# Mutating a nanobody against a cytochrome c oxidase subunit

Target, a pancrustacean cytochrome c oxidase subunit (possibly one domain of it): MSAYKLETAPFDPRFPNQNVTRYCYQSYIDFHRCQKKRGEDFAPCNYFQKVYKSMCPNAWVEKWDEQRDNGTFPGRI

Starting nanobody: QLQLVETGGGLVKPGGSLRLSCVVSGFSVEDNMMAWVRQAPGKELEWVSTIASFIDTEYYEDSVRGRFTISTDNAKNTLYLQMSSLKPEDTAVYYCARILADSTTDEIYYDPWGQGTQVTVSS

In silico complex, binder last:
Amino acid sequence: MSAYKLETAPFDPRFPNQNVTRYCYQSYIDFHRCQKKRGEDFAPCNYFQKVYKSMCPNAWVEKWDEQRDNGTFPGRI
Amino acid sequence: QLQLVETGGGLVKPGGSLRLSCVVSGFSVEDNMMAWVRQAPGKELEWVSTIASFIDTEYYEDSVRGRFTISTDNAKNTLYLQMSSLKPEDTAVYYCARILADSTTDEIYYDPWGQGTQVTVSS
Repeated sequence: MSAYKLETAPFDPRFPNQNVTRYCYQSYIDFHRCQKKRGEDFAPCNYFQKVYKSMCPNAWVEKWDEQRDNGTFPGRI
Repeated sequence: QLQLVETGGGLVKPGGSLRLSCVVSGFSVEDNMMAWVRQAPGKELEWVSTIASFIDTEYYEDSVRGRFTISTDNAKNTLYLQMSSLKPEDTAVYYCARILADSTTDEIYYDPWGQGTQVTVSS
């Protein structure tokens, strides 16, 4: 049976109120928590990466990447 | 080869509770994003809840938050949905599914998903 594509994808299941900033930030966090906990080769982390890369401005991601490298990122990872 | 089997549906009065189970074979619930979705007759599929056991995180659609709890028993490879404070609008066929994200496209989809279990909330 072919895969069923999610027809209800007009909203992220985690953020049905369309809060793009929270969605972007939470997905960024969940991606990095996933990689820390399961490793960089753990394919299910890709879900979170696809979400934050599609929703987050590049400048925000660059800033957050720098903050993680410097140990100043405010989110819990 | 991959198989998801939902059970636990039934007829219940408003305010009642049910626990749905989804027994999974062919892949590990612990290592995958898993979801419950539902469809009322003549309506679109509606996402209900998602669990990412591998990062200890659960997500809920607003109308069920506080009433439904998604969980897994990884040793039994089984997904659960504990439903409480049930309302007539919760009436639907409930399906469990694995969520996949294609590494080469931006597509997110359910594959596989089960045949569903009927939940009817009526006086």

The site combined a helical face, including target Asp30, Cys34, Tyr47, Phe48 and Lys50, with the target's N-terminal loop. The binder's CDR1 and CDR2 lay against the helices, while CDR3 reached both regions. Numbering is sequential along each chain, with no antibody scheme. All structures and binding changes here came from computation, not experiment.

## Ala101Tyr + Tyr109Val

In CDR3, Ala101 touched target Tyr47 and Lys50, and Tyr109 rested against target Lys5. Predicted affinity increased, and this candidate became the parent, the design on which further mutations were made.

The pose shifted. Tyr101 additionally reached target Asn46, and Val109 met target Ala3 and Tyr4. Target Lys50 traded hydrogen bonds with the CDR3 backbone for a salt bridge to binder Asp106. Tyrosine may cover the helix better, but neither mutation was tested alone.

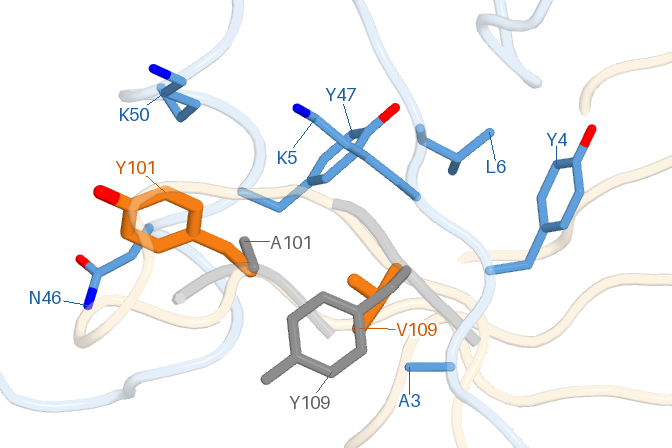
Ala101Tyr and Tyr109Val, with old side chains gray, new ones orange, and target residues including Tyr4, Asn46, Tyr47 and Lys50 blue. Dashes in these pictures mark polar contacts in a single prediction; the description keeps to bonds found in a majority of the models.

## Asp106Tyr

Asp106 in CDR3 lay against target Lys50 and paired with its charge. Computed binding went down. The tyrosine could not be placed reliably, and losing the salt bridge was the likely cost.

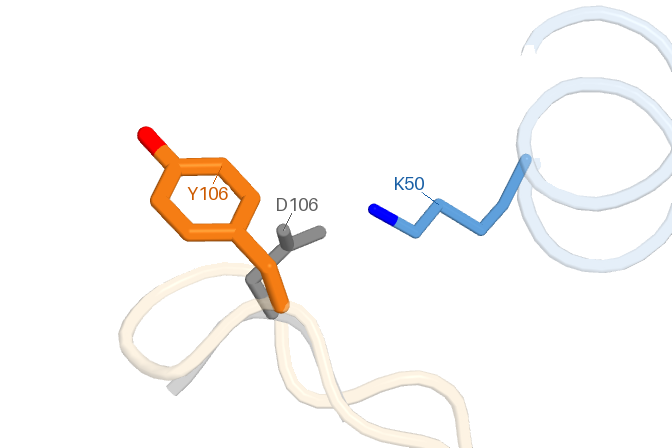
Asp106Tyr beside target Lys50.

## Thr57Ser

Thr57 in CDR2 hydrogen-bonded to target Arg33. Serine was predicted to be advantageous and was carried forward.

In a shifted pose, Ser57 bonded to target Gln26 and Asp30, and binder Glu58 and Tyr59 also engaged Gln26. Binder Asp56 lost its salt bridge to target Lys37. Dropping the methyl while keeping the hydroxyl probably let this strand settle against the helix.

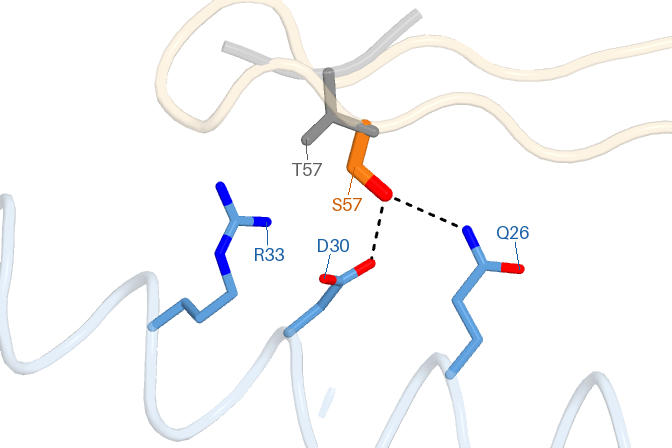
Thr57Ser with target Gln26, Asp30 and Arg33.

## Tyr59Thr

Tyr59 in CDR2 contacted target Gln26 and Phe48 and hydrogen-bonded to Asp30. Predicted affinity was lower than the parent's.

Thr59 touched only target Tyr23, and binder Ser57 and Glu58 lost their bonds to target Gln26. Threonine was presumably too short to span tyrosine's partners.

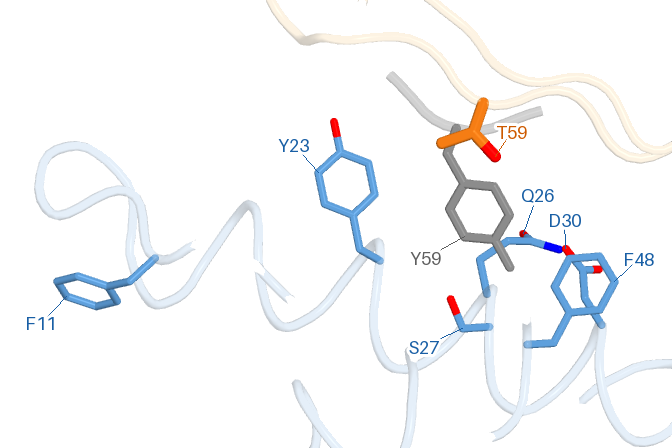
Tyr59Thr among target Tyr23, Gln26, Asp30 and Phe48.

## Tyr110Phe

In the parent, Tyr110 of CDR3 leaned on target Leu6. The mutation was predicted to be tolerated, but was not kept. Phe110 retained that contact and made a backbone-to-backbone hydrogen bond with target Tyr4, suggesting that the hydroxyl contributed little.

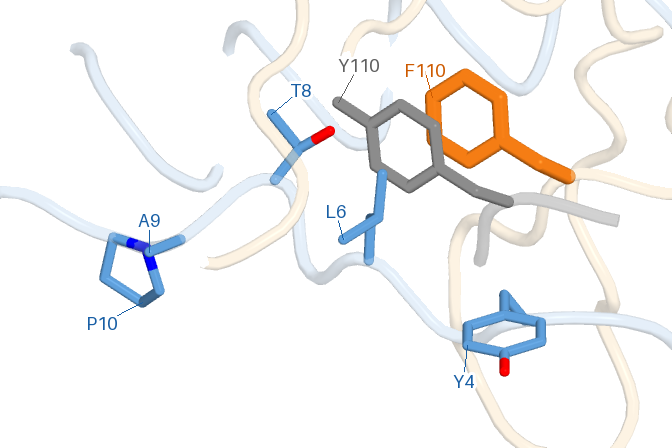
Tyr110Phe near target Tyr4, Leu6 and Pro10.

## Phe54His

Phe54 in CDR2 sat among target Cys34, Phe42, Pro44 and Phe48, its backbone bonded to Lys37. Computed binding went down sharply.

His54 kept only the backbone bond, and binder Tyr101 lost contact with target Tyr47. A smaller, polar ring was probably a poor match for this hydrophobic patch.

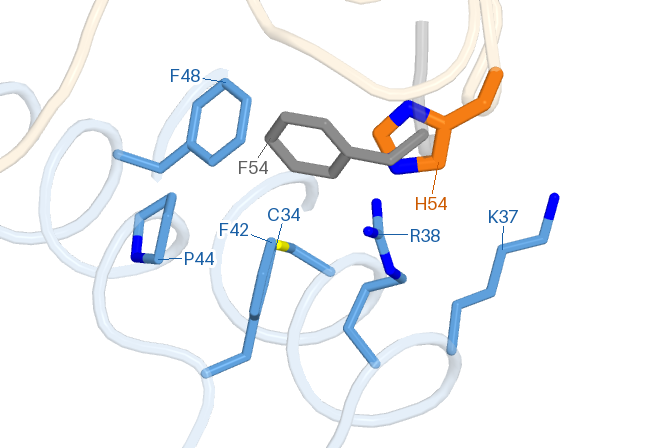
Phe54His with target Cys34, Lys37, Phe42, Pro44 and Phe48.

## Met33Ile

Met33 in CDR1 lay against target Tyr47 and Phe48. Predicted affinity was higher with isoleucine, which joined the parent.

Ile33 held those contacts and reached target Pro44, which binder Phe54 gave up. Binder Ala52 now met target Phe48, and binder Tyr59 bonded to the target backbone at Gln26 and Ser27. The compact, branched side chain may have allowed a closer fit.

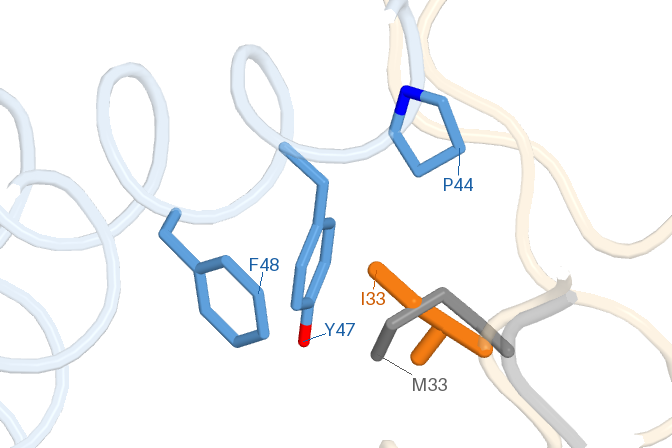
Met33Ile beside target Pro44, Tyr47 and Phe48.

## Glu58Asp

Glu58 in CDR2 bonded to target Gln26 through its backbone. Predicted affinity was essentially unchanged, so the parent stayed.

Asp58 made the same bond, which needs no particular side chain. Binder Tyr59 lost its bonds to the target backbone, apparently at little cost.

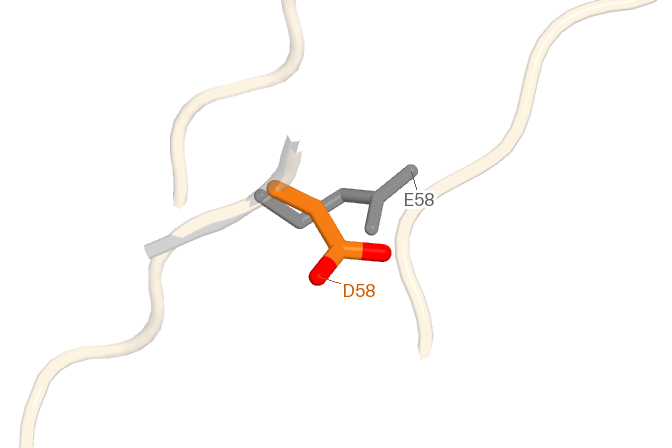
Glu58Asp, with no target residue near enough to draw.

## Tyr59His

Binder Tyr59 touched target Gln26 and Phe48, bonding to Asp30 and the backbone of Gln26 and Ser27. Histidine was predicted to be severely damaging.

His59 still bonded to Gln26 and Asp30 but no longer reached Phe48. As with threonine, binder Ser57 and Glu58 let go of Gln26. Hydrogen bonding alone therefore seemed insufficient without tyrosine's long aromatic body.

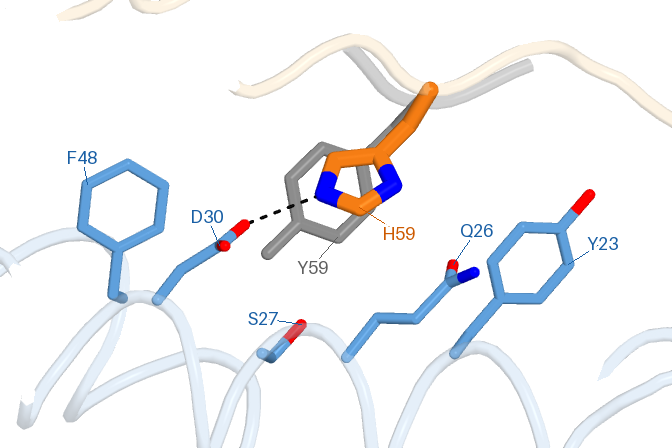
Tyr59His among target Gln26, Ser27, Asp30 and Phe48.

## Ser57Tyr + Pro112Ile

Binder Ser57 bonded to target Gln26 and Asp30, while Pro112 in CDR3 had no consistent target contact. Predicted affinity decreased greatly.

The pose moved, with Tyr57 lying against target Asp30 and Phe48 without serine's bonds, and Ile112 grazing target Tyr4. Crowding at position 57 is plausible, though removing the proline could also have altered CDR3.

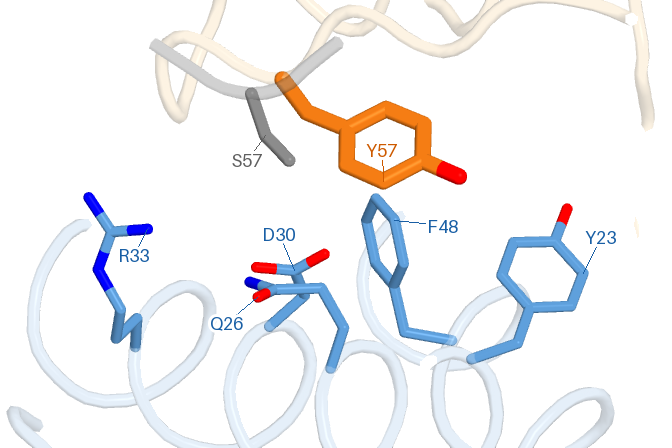
Ser57Tyr with target Gln26, Asp30, Arg33 and Phe48.

## Tyr110Met

Binder Tyr110 had target Leu6 as its partner. With methionine, computed binding held about level, and the parent was retained.

Met110 touched target Tyr4 and Leu6 and formed a backbone bond with Tyr4. An aromatic ring appeared unnecessary here.

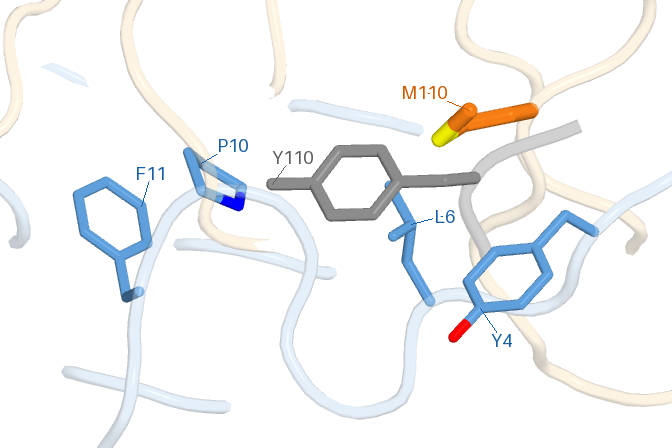
Tyr110Met near target Tyr4, Leu6 and Phe11.

## Glu58Leu + Val109Phe

Binder Glu58 made its backbone bond to target Gln26, whereas Val109 no longer had a lasting target contact. The pair was predicted to be tolerated and was not adopted.

Leu58 preserved the bond, and Phe109 reached target Lys5. Both positions looked permissive, although opposing effects could have cancelled.

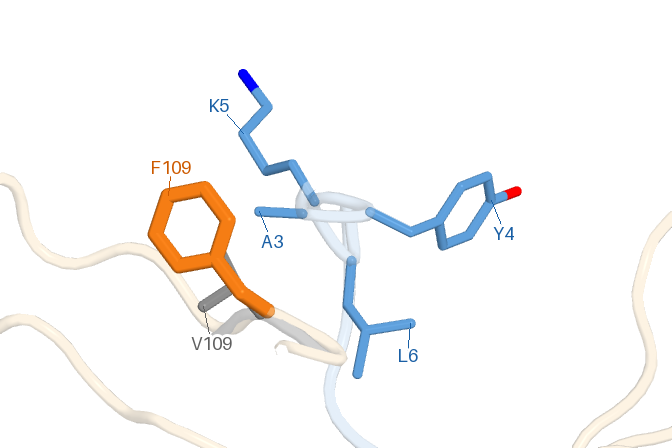
Val109Phe near target Tyr4 and Lys5, with the old binder superimposed on the new pose.

## Val109Tyr + Tyr110Phe

Of these CDR3 neighbours, only Tyr110 steadily touched the target, at Leu6. Predicted affinity stayed about the same, leaving the parent in place.

Tyr109 brushed target Lys5, and Phe110 met Thr8. Contacts along this target loop seemed able to rearrange with little consequence.

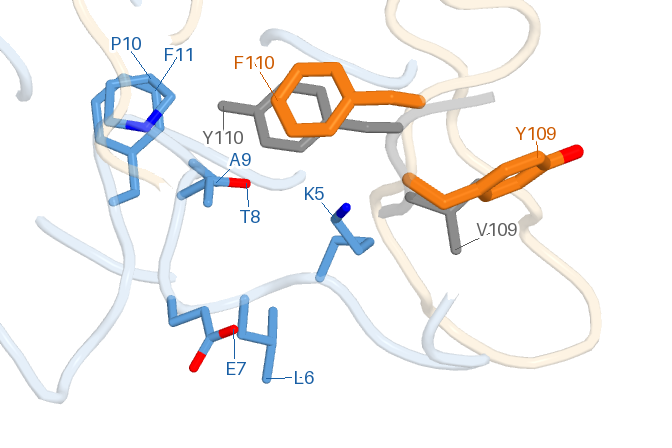
Val109Tyr and Tyr110Phe alongside target Lys5, Leu6 and Thr8.

## Ser57Gly

Binder Ser57 linked target Gln26 and Asp30 through hydrogen bonds. Computed binding went down with glycine.

Gly57 made no stable contact, and binder Glu58 lost its bond to Gln26, although the salt bridge from binder Asp56 to target Lys37 returned. Small size apparently needed a hydroxyl to go with it, and added flexibility may also have hurt.

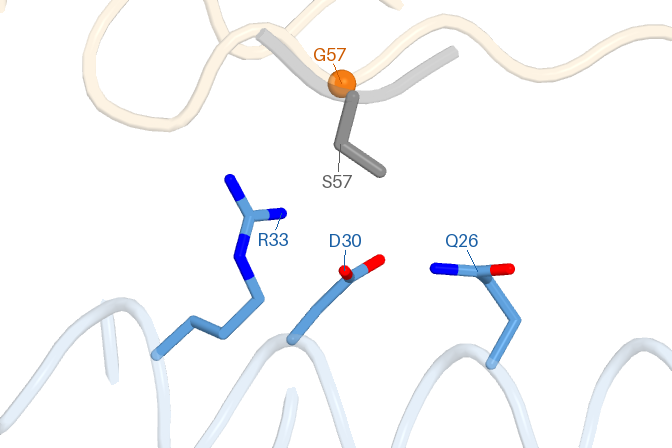
Ser57Gly with target Gln26, Asp30 and Arg33.

## Ser57Asn

This candidate put an amide in place of the same binder hydroxyl, between target Gln26 and Asp30. Predicted affinity was much lower.

Asn57 bonded only to Asp30, and binder Glu58 and Tyr59 lost hydrogen bonds to Gln26. The larger side chain probably disturbed the strand's fit despite being polar.

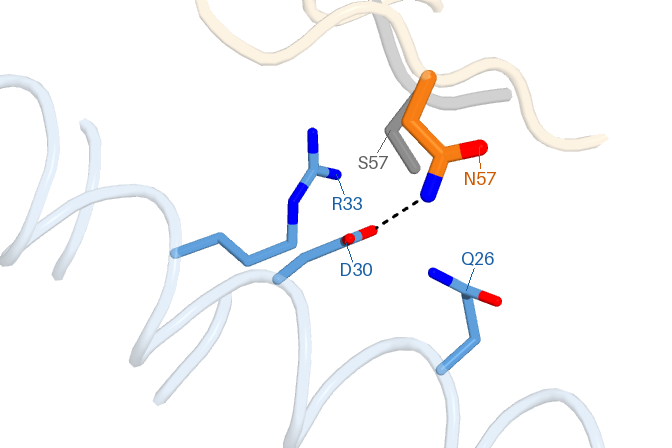
Ser57Asn beside target Gln26, Asp30 and Arg33.

## Ile55Gln

Ile55 in CDR2 nestled against target Asp30, Arg33, Cys34 and Phe48, with a backbone bond to Arg33. Glutamine was predicted to be damaging.

Gln55 still touched Cys34 and Phe48 and bonded to the Asp30 backbone, but lost Arg33. The new bond probably did not repay placing an amide against a largely nonpolar surface.

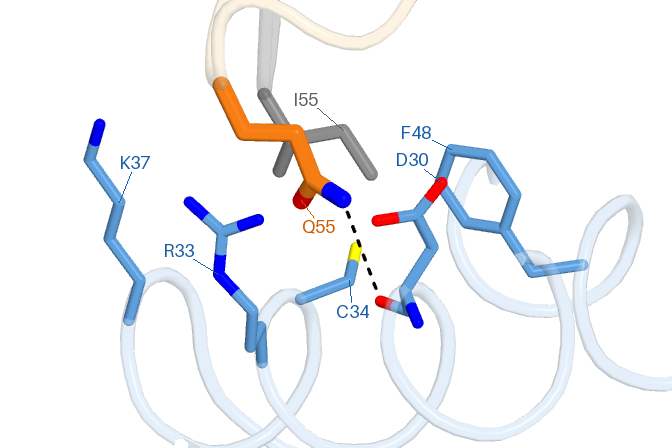
Ile55Gln among target Asp30, Arg33, Cys34 and Phe48.

## The resulting design and what the target wants

The best design carried Met33Ile + Thr57Ser + Ala101Tyr + Tyr109Val. Its predicted affinity was far higher than the start's, and its interface was modelled with confidence.

Final sequence: QLQLVETGGGLVKPGGSLRLSCVVSGFSVEDNIMAWVRQAPGKELEWVSTIASFIDSEYYEDSVRGRFTISTDNAKNTLYLQMSSLKPEDTAVYYCARILYDSTTDEIVYDPWGQGTQVTVSS

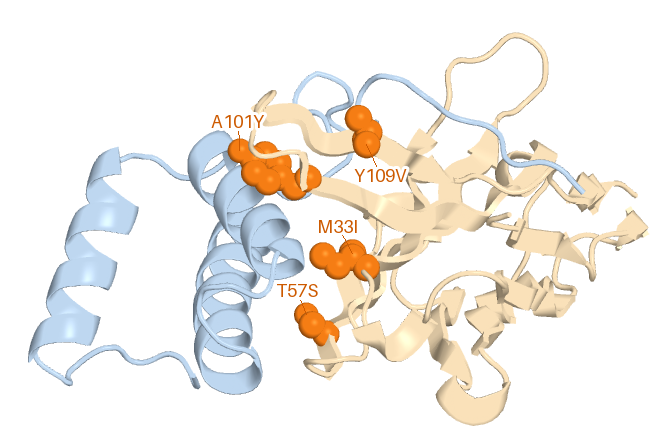
The whole complex, with the target pale blue, the binder pale orange and side chains differing from the start as orange spheres.

The predictions favored hydrophobic coverage around target Phe48, supplied by binder Ile33, Phe54 and Ile55. Beside it, target Gln26 and Asp30 were best served by a small hydroxyl side chain at binder position 57 and a full tyrosine at 59. In CDR3, they favored Asp106 opposite target Lys50, while Tyr101 was supported only as part of a pair.

Binder positions 58, 109 and 110 accepted the alternatives tried on later parents without predicted gain. The changes to avoid, by these predictions, were polar replacements at 54 or 55, shorter side chains at 59, enlarging or removing serine's side chain at 57, and giving up the salt bridge at 106.